Nanobody designs against a CBS domain-containing protein from Actinomycetes

Target sequence: MRARDLAVPFPTITVATSVLEAARLLAGHNLPGLIVVDAAGCPVTVLPGTQVLRLVIPGYCREDPTLARMIDEPSADMFLRGAEGRTVADLLPSERPEPPVVAPEATVLEVAAVMAQKRSPLVAVAPPRRPMVGGITLDALLDRMLAA

Starting nanobody, numbered sequentially along the chain: QVQLVESGGGSVQAGGSLRLSCAASGYTDSLYTMGWFRQAPGKEREGVAALLTGRDFKYYADSVKGRFTVSLDNAKNTVYLQMNSLKPEDTALYYCAASEHNVLALNDPLVKYYWGQGTQVTVSA

All structures and binding outcomes here are computed, not measured.

The first design changes the binder's CDR2 with Leu52 to Pro, Lys58 to Gln and Tyr59 to Gly. Leu52 rests on target Phe10 and Pro11, the Lys58 backbone hydrogen-bonds to target His29, and Tyr59 lies against the target helix at Glu21, Arg24 and Leu25. The modelled interaction gets much weaker than with the starting sequence, which remains the reference. No reliable pose emerges, though proline and glycine could both disturb the loop's shape.

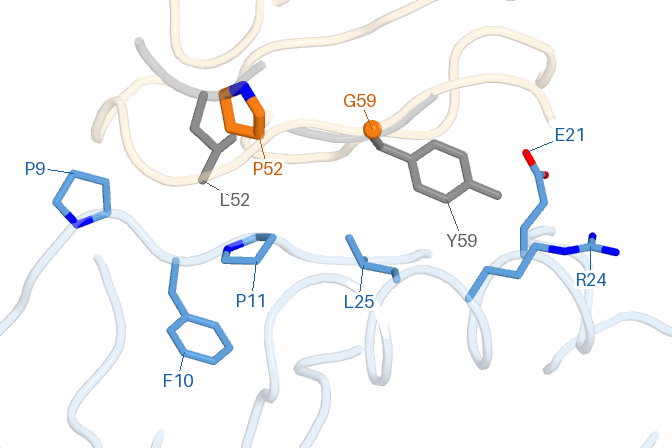
Tyr59 to Gly and Leu52 to Pro, overlaid on the reference pose near target Pro11 and Arg24, with old side chains gray, new ones orange and target residues blue. These views use one predicted model apiece and draw its polar contacts as dashes; the text counts only contacts that most of the models share.

Next is Asp108 to Phe in CDR3, where the aspartate hydrogen-bonds to target Thr14 and Thr17 and touches Ala16. This is expected to hurt badly. The placement becomes uncertain, plausibly because a bulky ring cannot accept hydrogen bonds from the threonines.

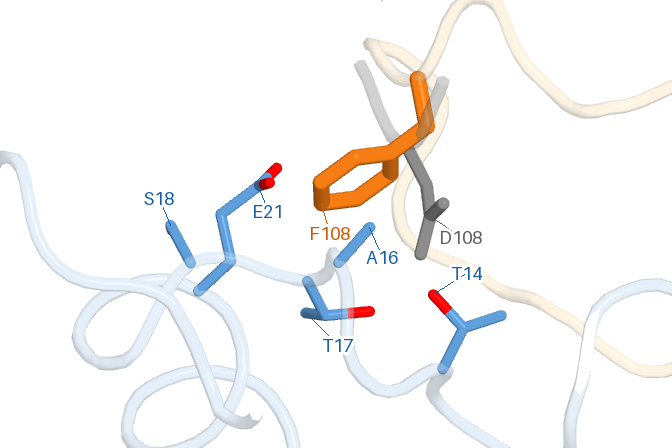
Asp108 to Phe, overlaid on the reference pose by target Thr14, Ala16 and Thr17.

Val103 to Leu alters a CDR3 residue that sits against target Thr12 and Thr14 and bonds to Thr12 through its backbone. The calculation strongly disfavors it and finds no dependable pose. Valine is compact and suits an extended backbone, so leucine may fit this spot poorly.

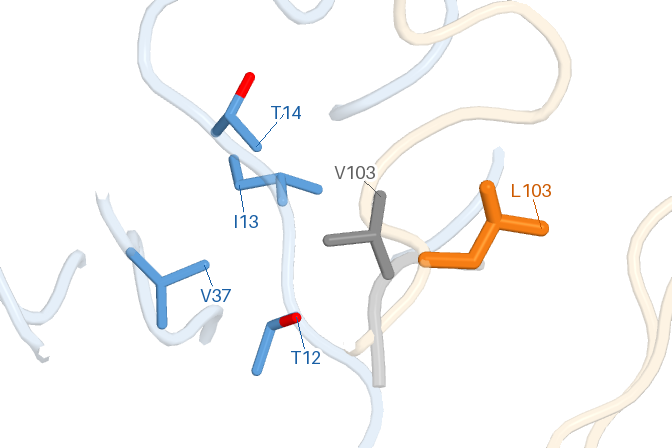
Val103 to Leu, overlaid on the reference pose by target Thr12 and Thr14.

Asn107 to Ile replaces a CDR3 residue that only grazes target Glu21. It is expected to reduce affinity. The pose is unresolved, but a branched hydrophobic side chain may sit badly in the loop next to a charged group.

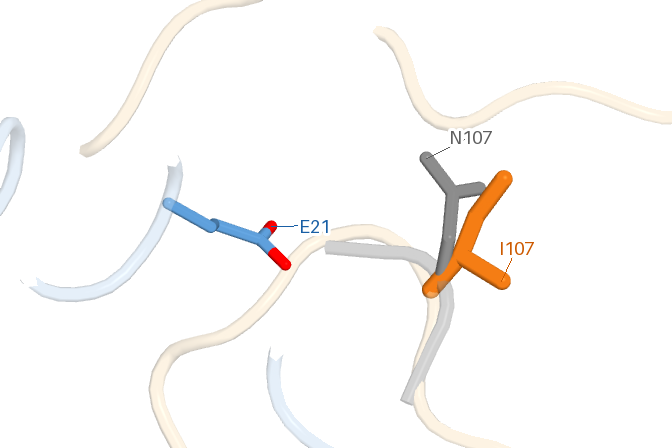
Asn107 to Ile near target Glu21.

The next design combines Phe57 to His, Leu104 to Val and Val111 to Asp. Phe57 covers target Pro11, His29 and Leu31, Leu104 contacts target Pro11 and Leu25 and pairs backbones with Thr12, and Val111 brushes target Thr14. The modelled interaction is far weaker, with no trustworthy pose. Poorer coverage of the hydrophobic patch is one possible cause, but the edits cannot be separated.

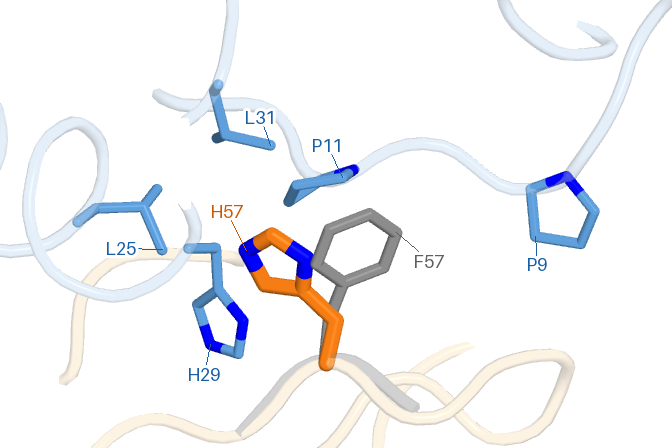
Phe57 to His, overlaid on the reference pose by target Pro11, His29 and Leu31.

Leu106 to Thr comes with Leu110 to His. The Leu106 backbone bonds to target Glu21, and Leu110 leans on target Thr14 and Ala16. The pair is expected to hurt considerably. No clear pose results; the leucines may help hold CDR3 in shape.

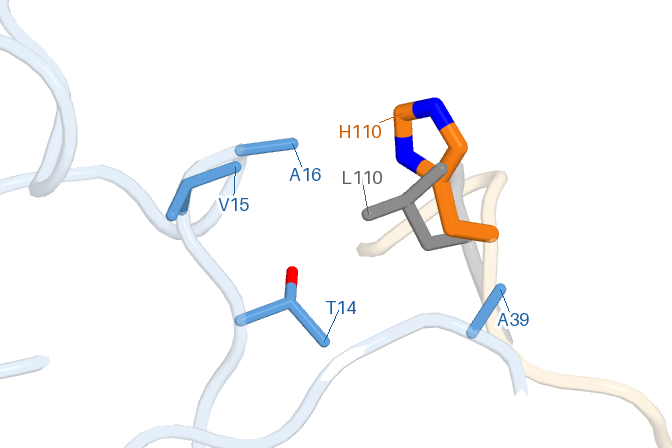
Leu110 to His near target Thr14 and Ala16.

Asn102 to Tyr changes a CDR3 residue that pairs its backbone with target Thr12 and contacts Met132. This is expected to enhance affinity, and the design becomes the reference. Tyr102 keeps those contacts, extends to target Pro9 and Val133, and hydrogen-bonds to the Val133 backbone, while binder Tyr59 leaves target Leu25. The ring probably covers nonpolar surface that asparagine cannot reach.

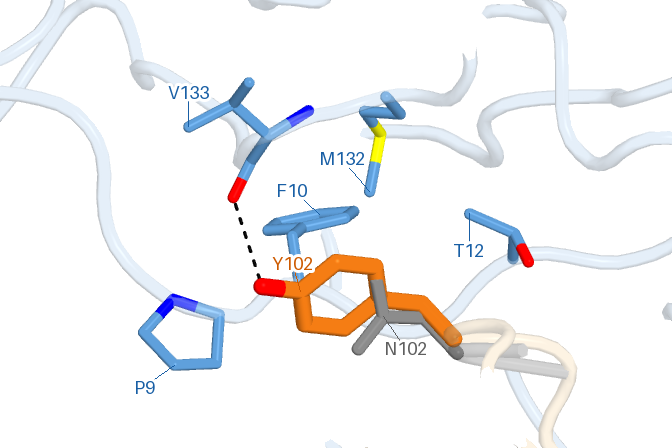
Asn102 to Tyr among target Pro9, Thr12, Met132 and Val133.

Leu52 to Arg, Phe57 to His and Tyr102 to Trp are then tried together. Leu52 lies along target Pro9 to Pro11, Phe57 on the Pro11, His29 and Leu31 patch, and Tyr102 in the site just described. The calculation disfavors this heavily and cannot place the binder with confidence. Charge on a nonpolar surface, a more polar ring or excess bulk could each contribute.

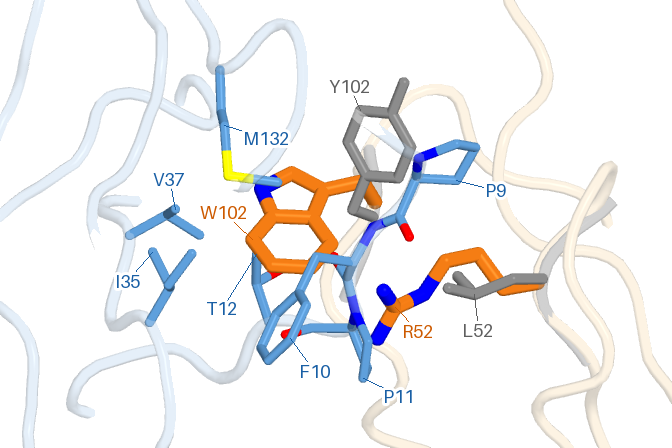
Tyr102 to Trp and Leu52 to Arg, overlaid on the reference pose by target Pro9, Pro11 and Met132.

Another design carries His101 to Phe, Leu106 to Tyr and Asp108 to Gln. His101 touches target Ala40, Leu106 has its backbone bond to target Glu21, and Asp108 bonds to target Thr14 and Thr17. Affinity is expected to fall sharply. The pose is unreliable, and losing the short aspartate is a plausible cause, as it was with Phe108.

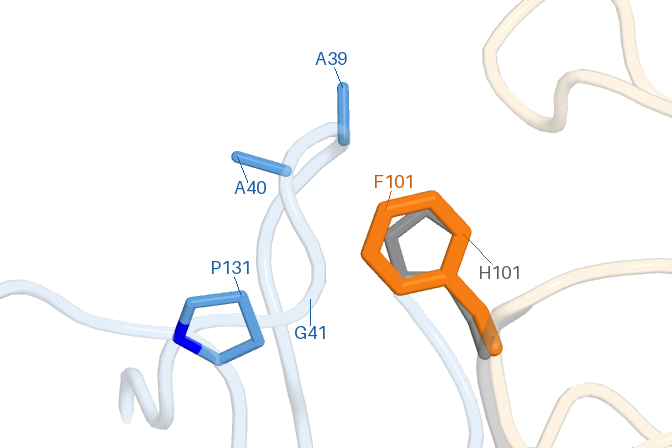
His101 to Phe, overlaid on the reference pose by target Ala39, Ala40 and Gly41.

Gly54 to Phe adds a ring in CDR2 where the binder just skims target Pro9. The modelled interaction weakens greatly, leaving no settled pose. The turn may need glycine's flexibility or lack room for a ring.

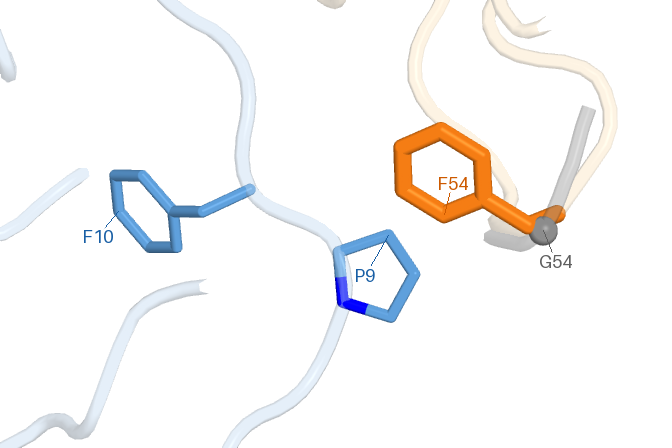
Gly54 to Phe near target Pro9 and Phe10.

Tyr32 to Asn, Phe57 to Met and Asn107 to Gly follow. Tyr32, in CDR1, has no lasting target contact, Phe57 covers its hydrophobic patch, and the Asn107 backbone now bonds to target Glu21. The combination is expected to help, and all its edits pass into the new reference. Met57 keeps target Pro11 and His29 but not Leu31, and neither Asn32 nor Gly107 makes steady contact. Binder Tyr59 gains a hydrogen bond to target Glu21, while some packing on target Arg24 and Ala40 is lost. These contacts do not explain the gain or single out an edit.

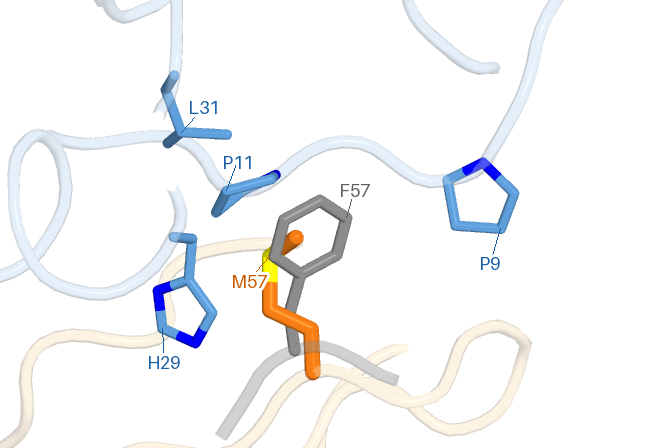
Phe57 to Met by target Pro11, His29 and Leu31.

Arg55 to Gly is paired with Tyr102 to Asn. Arg55, in CDR2, lies on target Pro9 and bonds to its backbone, while Tyr102 spans target Pro9, Phe10, Thr12 and Met132 and bonds to Val133. This design is strongly disfavored by the calculation. Gly55 hardly reaches Pro9, and Asn102 keeps the Thr12 pairing and bonds to the Phe10 backbone but loses Pro9 and Val133. Uncovering Pro9 at both positions is a likely cost.

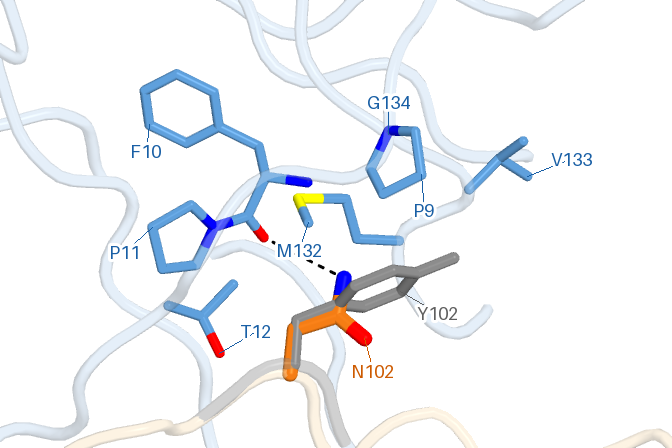
Tyr102 to Asn near target Pro9, Thr12, Met132 and Val133.

Tyr102 to Asn is next combined with His101 to Thr, where the histidine touches target Ala39 and bonds to its backbone. The modelled interaction gets weaker. Thr101 only brushes Ala39, and Asn102 is confined to target Thr12 and Met132. Losing the ring probably matters again, and the milder drop hints that Arg55 contributes too.

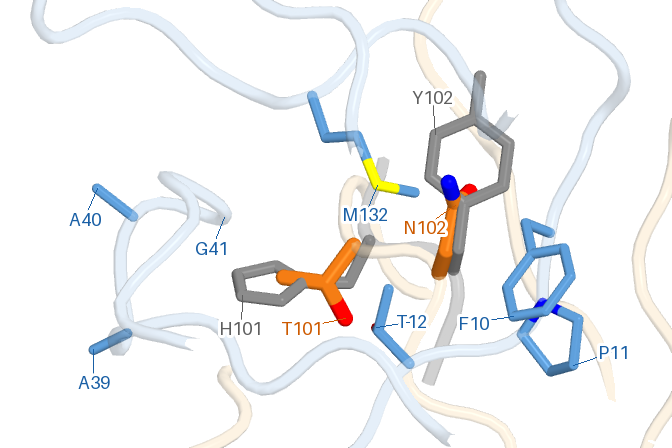
Tyr102 to Asn and His101 to Thr near target Thr12, Ala39 and Met132.

Tyr59 to Val and Tyr102 to Phe remove the residues that bond to target Glu21 and the Val133 backbone, respectively. Together they are expected to enhance affinity, and this design becomes the reference. Val59 lightly touches target Leu25 and His29, and Phe102 contacts target Pro9, Thr12, Met132 and Val133. Binder Met57 reaches target Leu31 and Leu104 regains its Thr12 backbone pairing, although His101 leaves target Ala39 and Lys65 nears the like-charged target Arg24. The hydroxyl at 102 thus appears dispensable, but neither edit can be credited alone.

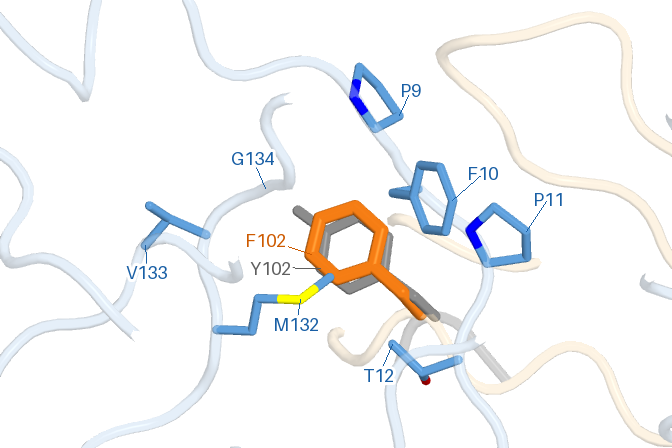
Tyr102 to Phe among target Pro9, Thr12, Met132 and Val133.

His101 to Leu, Leu110 to Gly and Lys112 to Glu all fall in CDR3. His101 now skims target Gly41, Leu110 rests on target Thr14 and Ala16, and Lys112 has no steady contact. The set is expected to hurt. Leu101 and Gly110 make only glancing contacts, and Glu112 no lasting ones. Binder Met57 loses target Leu31, and the salt bridge from framework Asp62 to target Arg24 breaks. These losses, with the missing Leu110 side chain, may account for the drop.

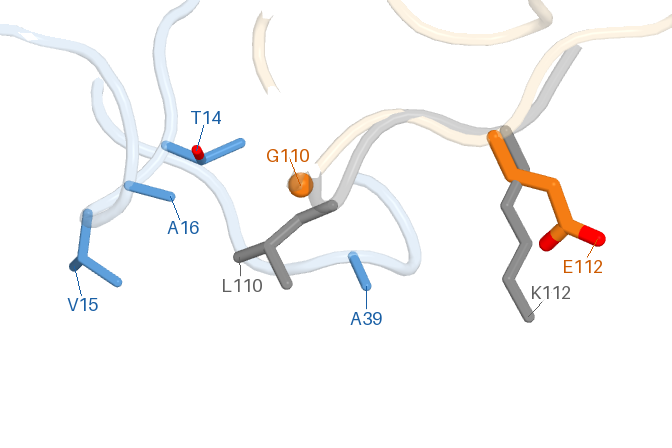
Leu110 to Gly and Lys112 to Glu near target Thr14 and Ala16.

Leu52 to Ser, Met57 to Phe and Leu104 to Gly change residues that all touch target Pro11, with Met57 also on His29 and Leu31, and Leu104 on Leu25. The modelled interaction is about unchanged, so the reference stays. Ser52 only grazes target Pro9, Gly104 keeps the Thr12 backbone pairing, and Phe57 covers target Pro11, Leu25 and His29. The ring may make up for some of the lost leucine packing.

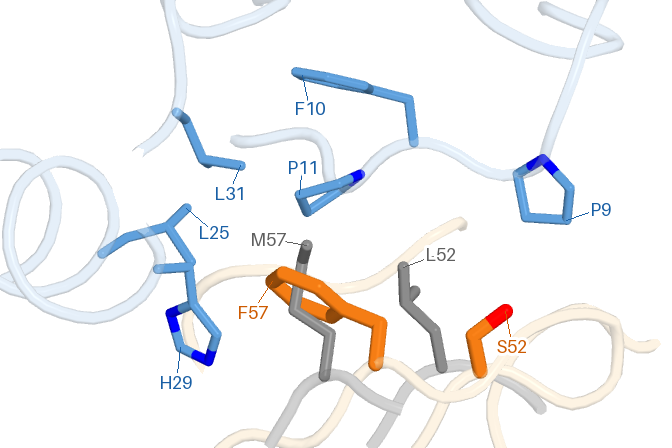
Met57 to Phe and Leu52 to Ser near target Pro11, Leu25 and His29.

The best design carries Tyr32 to Asn, Phe57 to Met, Tyr59 to Val, Asn102 to Phe and Asn107 to Gly. It is strongly favored over the start by the calculation, and its interface is predicted with confidence.

Final sequence: QVQLVESGGGSVQAGGSLRLSCAASGYTDSLNTMGWFRQAPGKEREGVAALLTGRDMKVYADSVKGRFTVSLDNAKNTVYLQMNSLKPEDTALYYCAASEHFVLALGDPLVKYYWGQGTQVTVSA

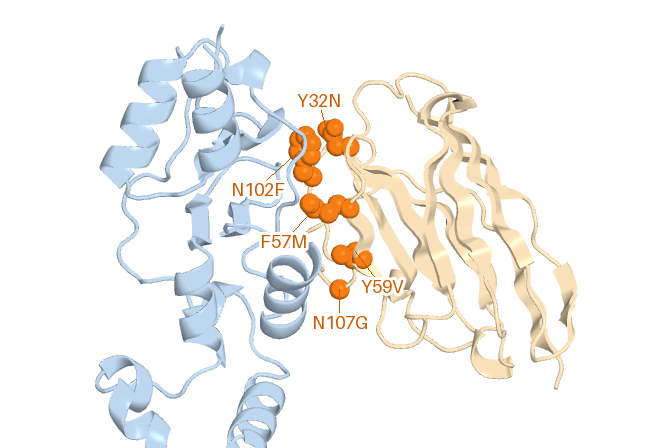
The final complex, with the target pale blue, the binder pale orange and side chains that differ from the start as orange spheres.

The predictions favor a CDR3 that pairs backbones with target Thr12 and places Phe or Tyr at 102 against target Pro9, Met132 and Val133. They also favor compact Val103, Asp108 for target Thr14 and Thr17, and probably Leu110 over target Ala16. In CDR2, they favor Gly54, Met or Phe at 57 on the Pro11 patch, and probably Arg55 at target Pro9. Binder Asp62 supplies a charge partner for target Arg24, while Leu52 and Leu104 can shrink, at least alongside Phe57. The clearest things to avoid are Phe at 54 or 108, Leu at 103 and Ile at 107. His57 and Trp102 are suspect, but appear only in combination with other edits.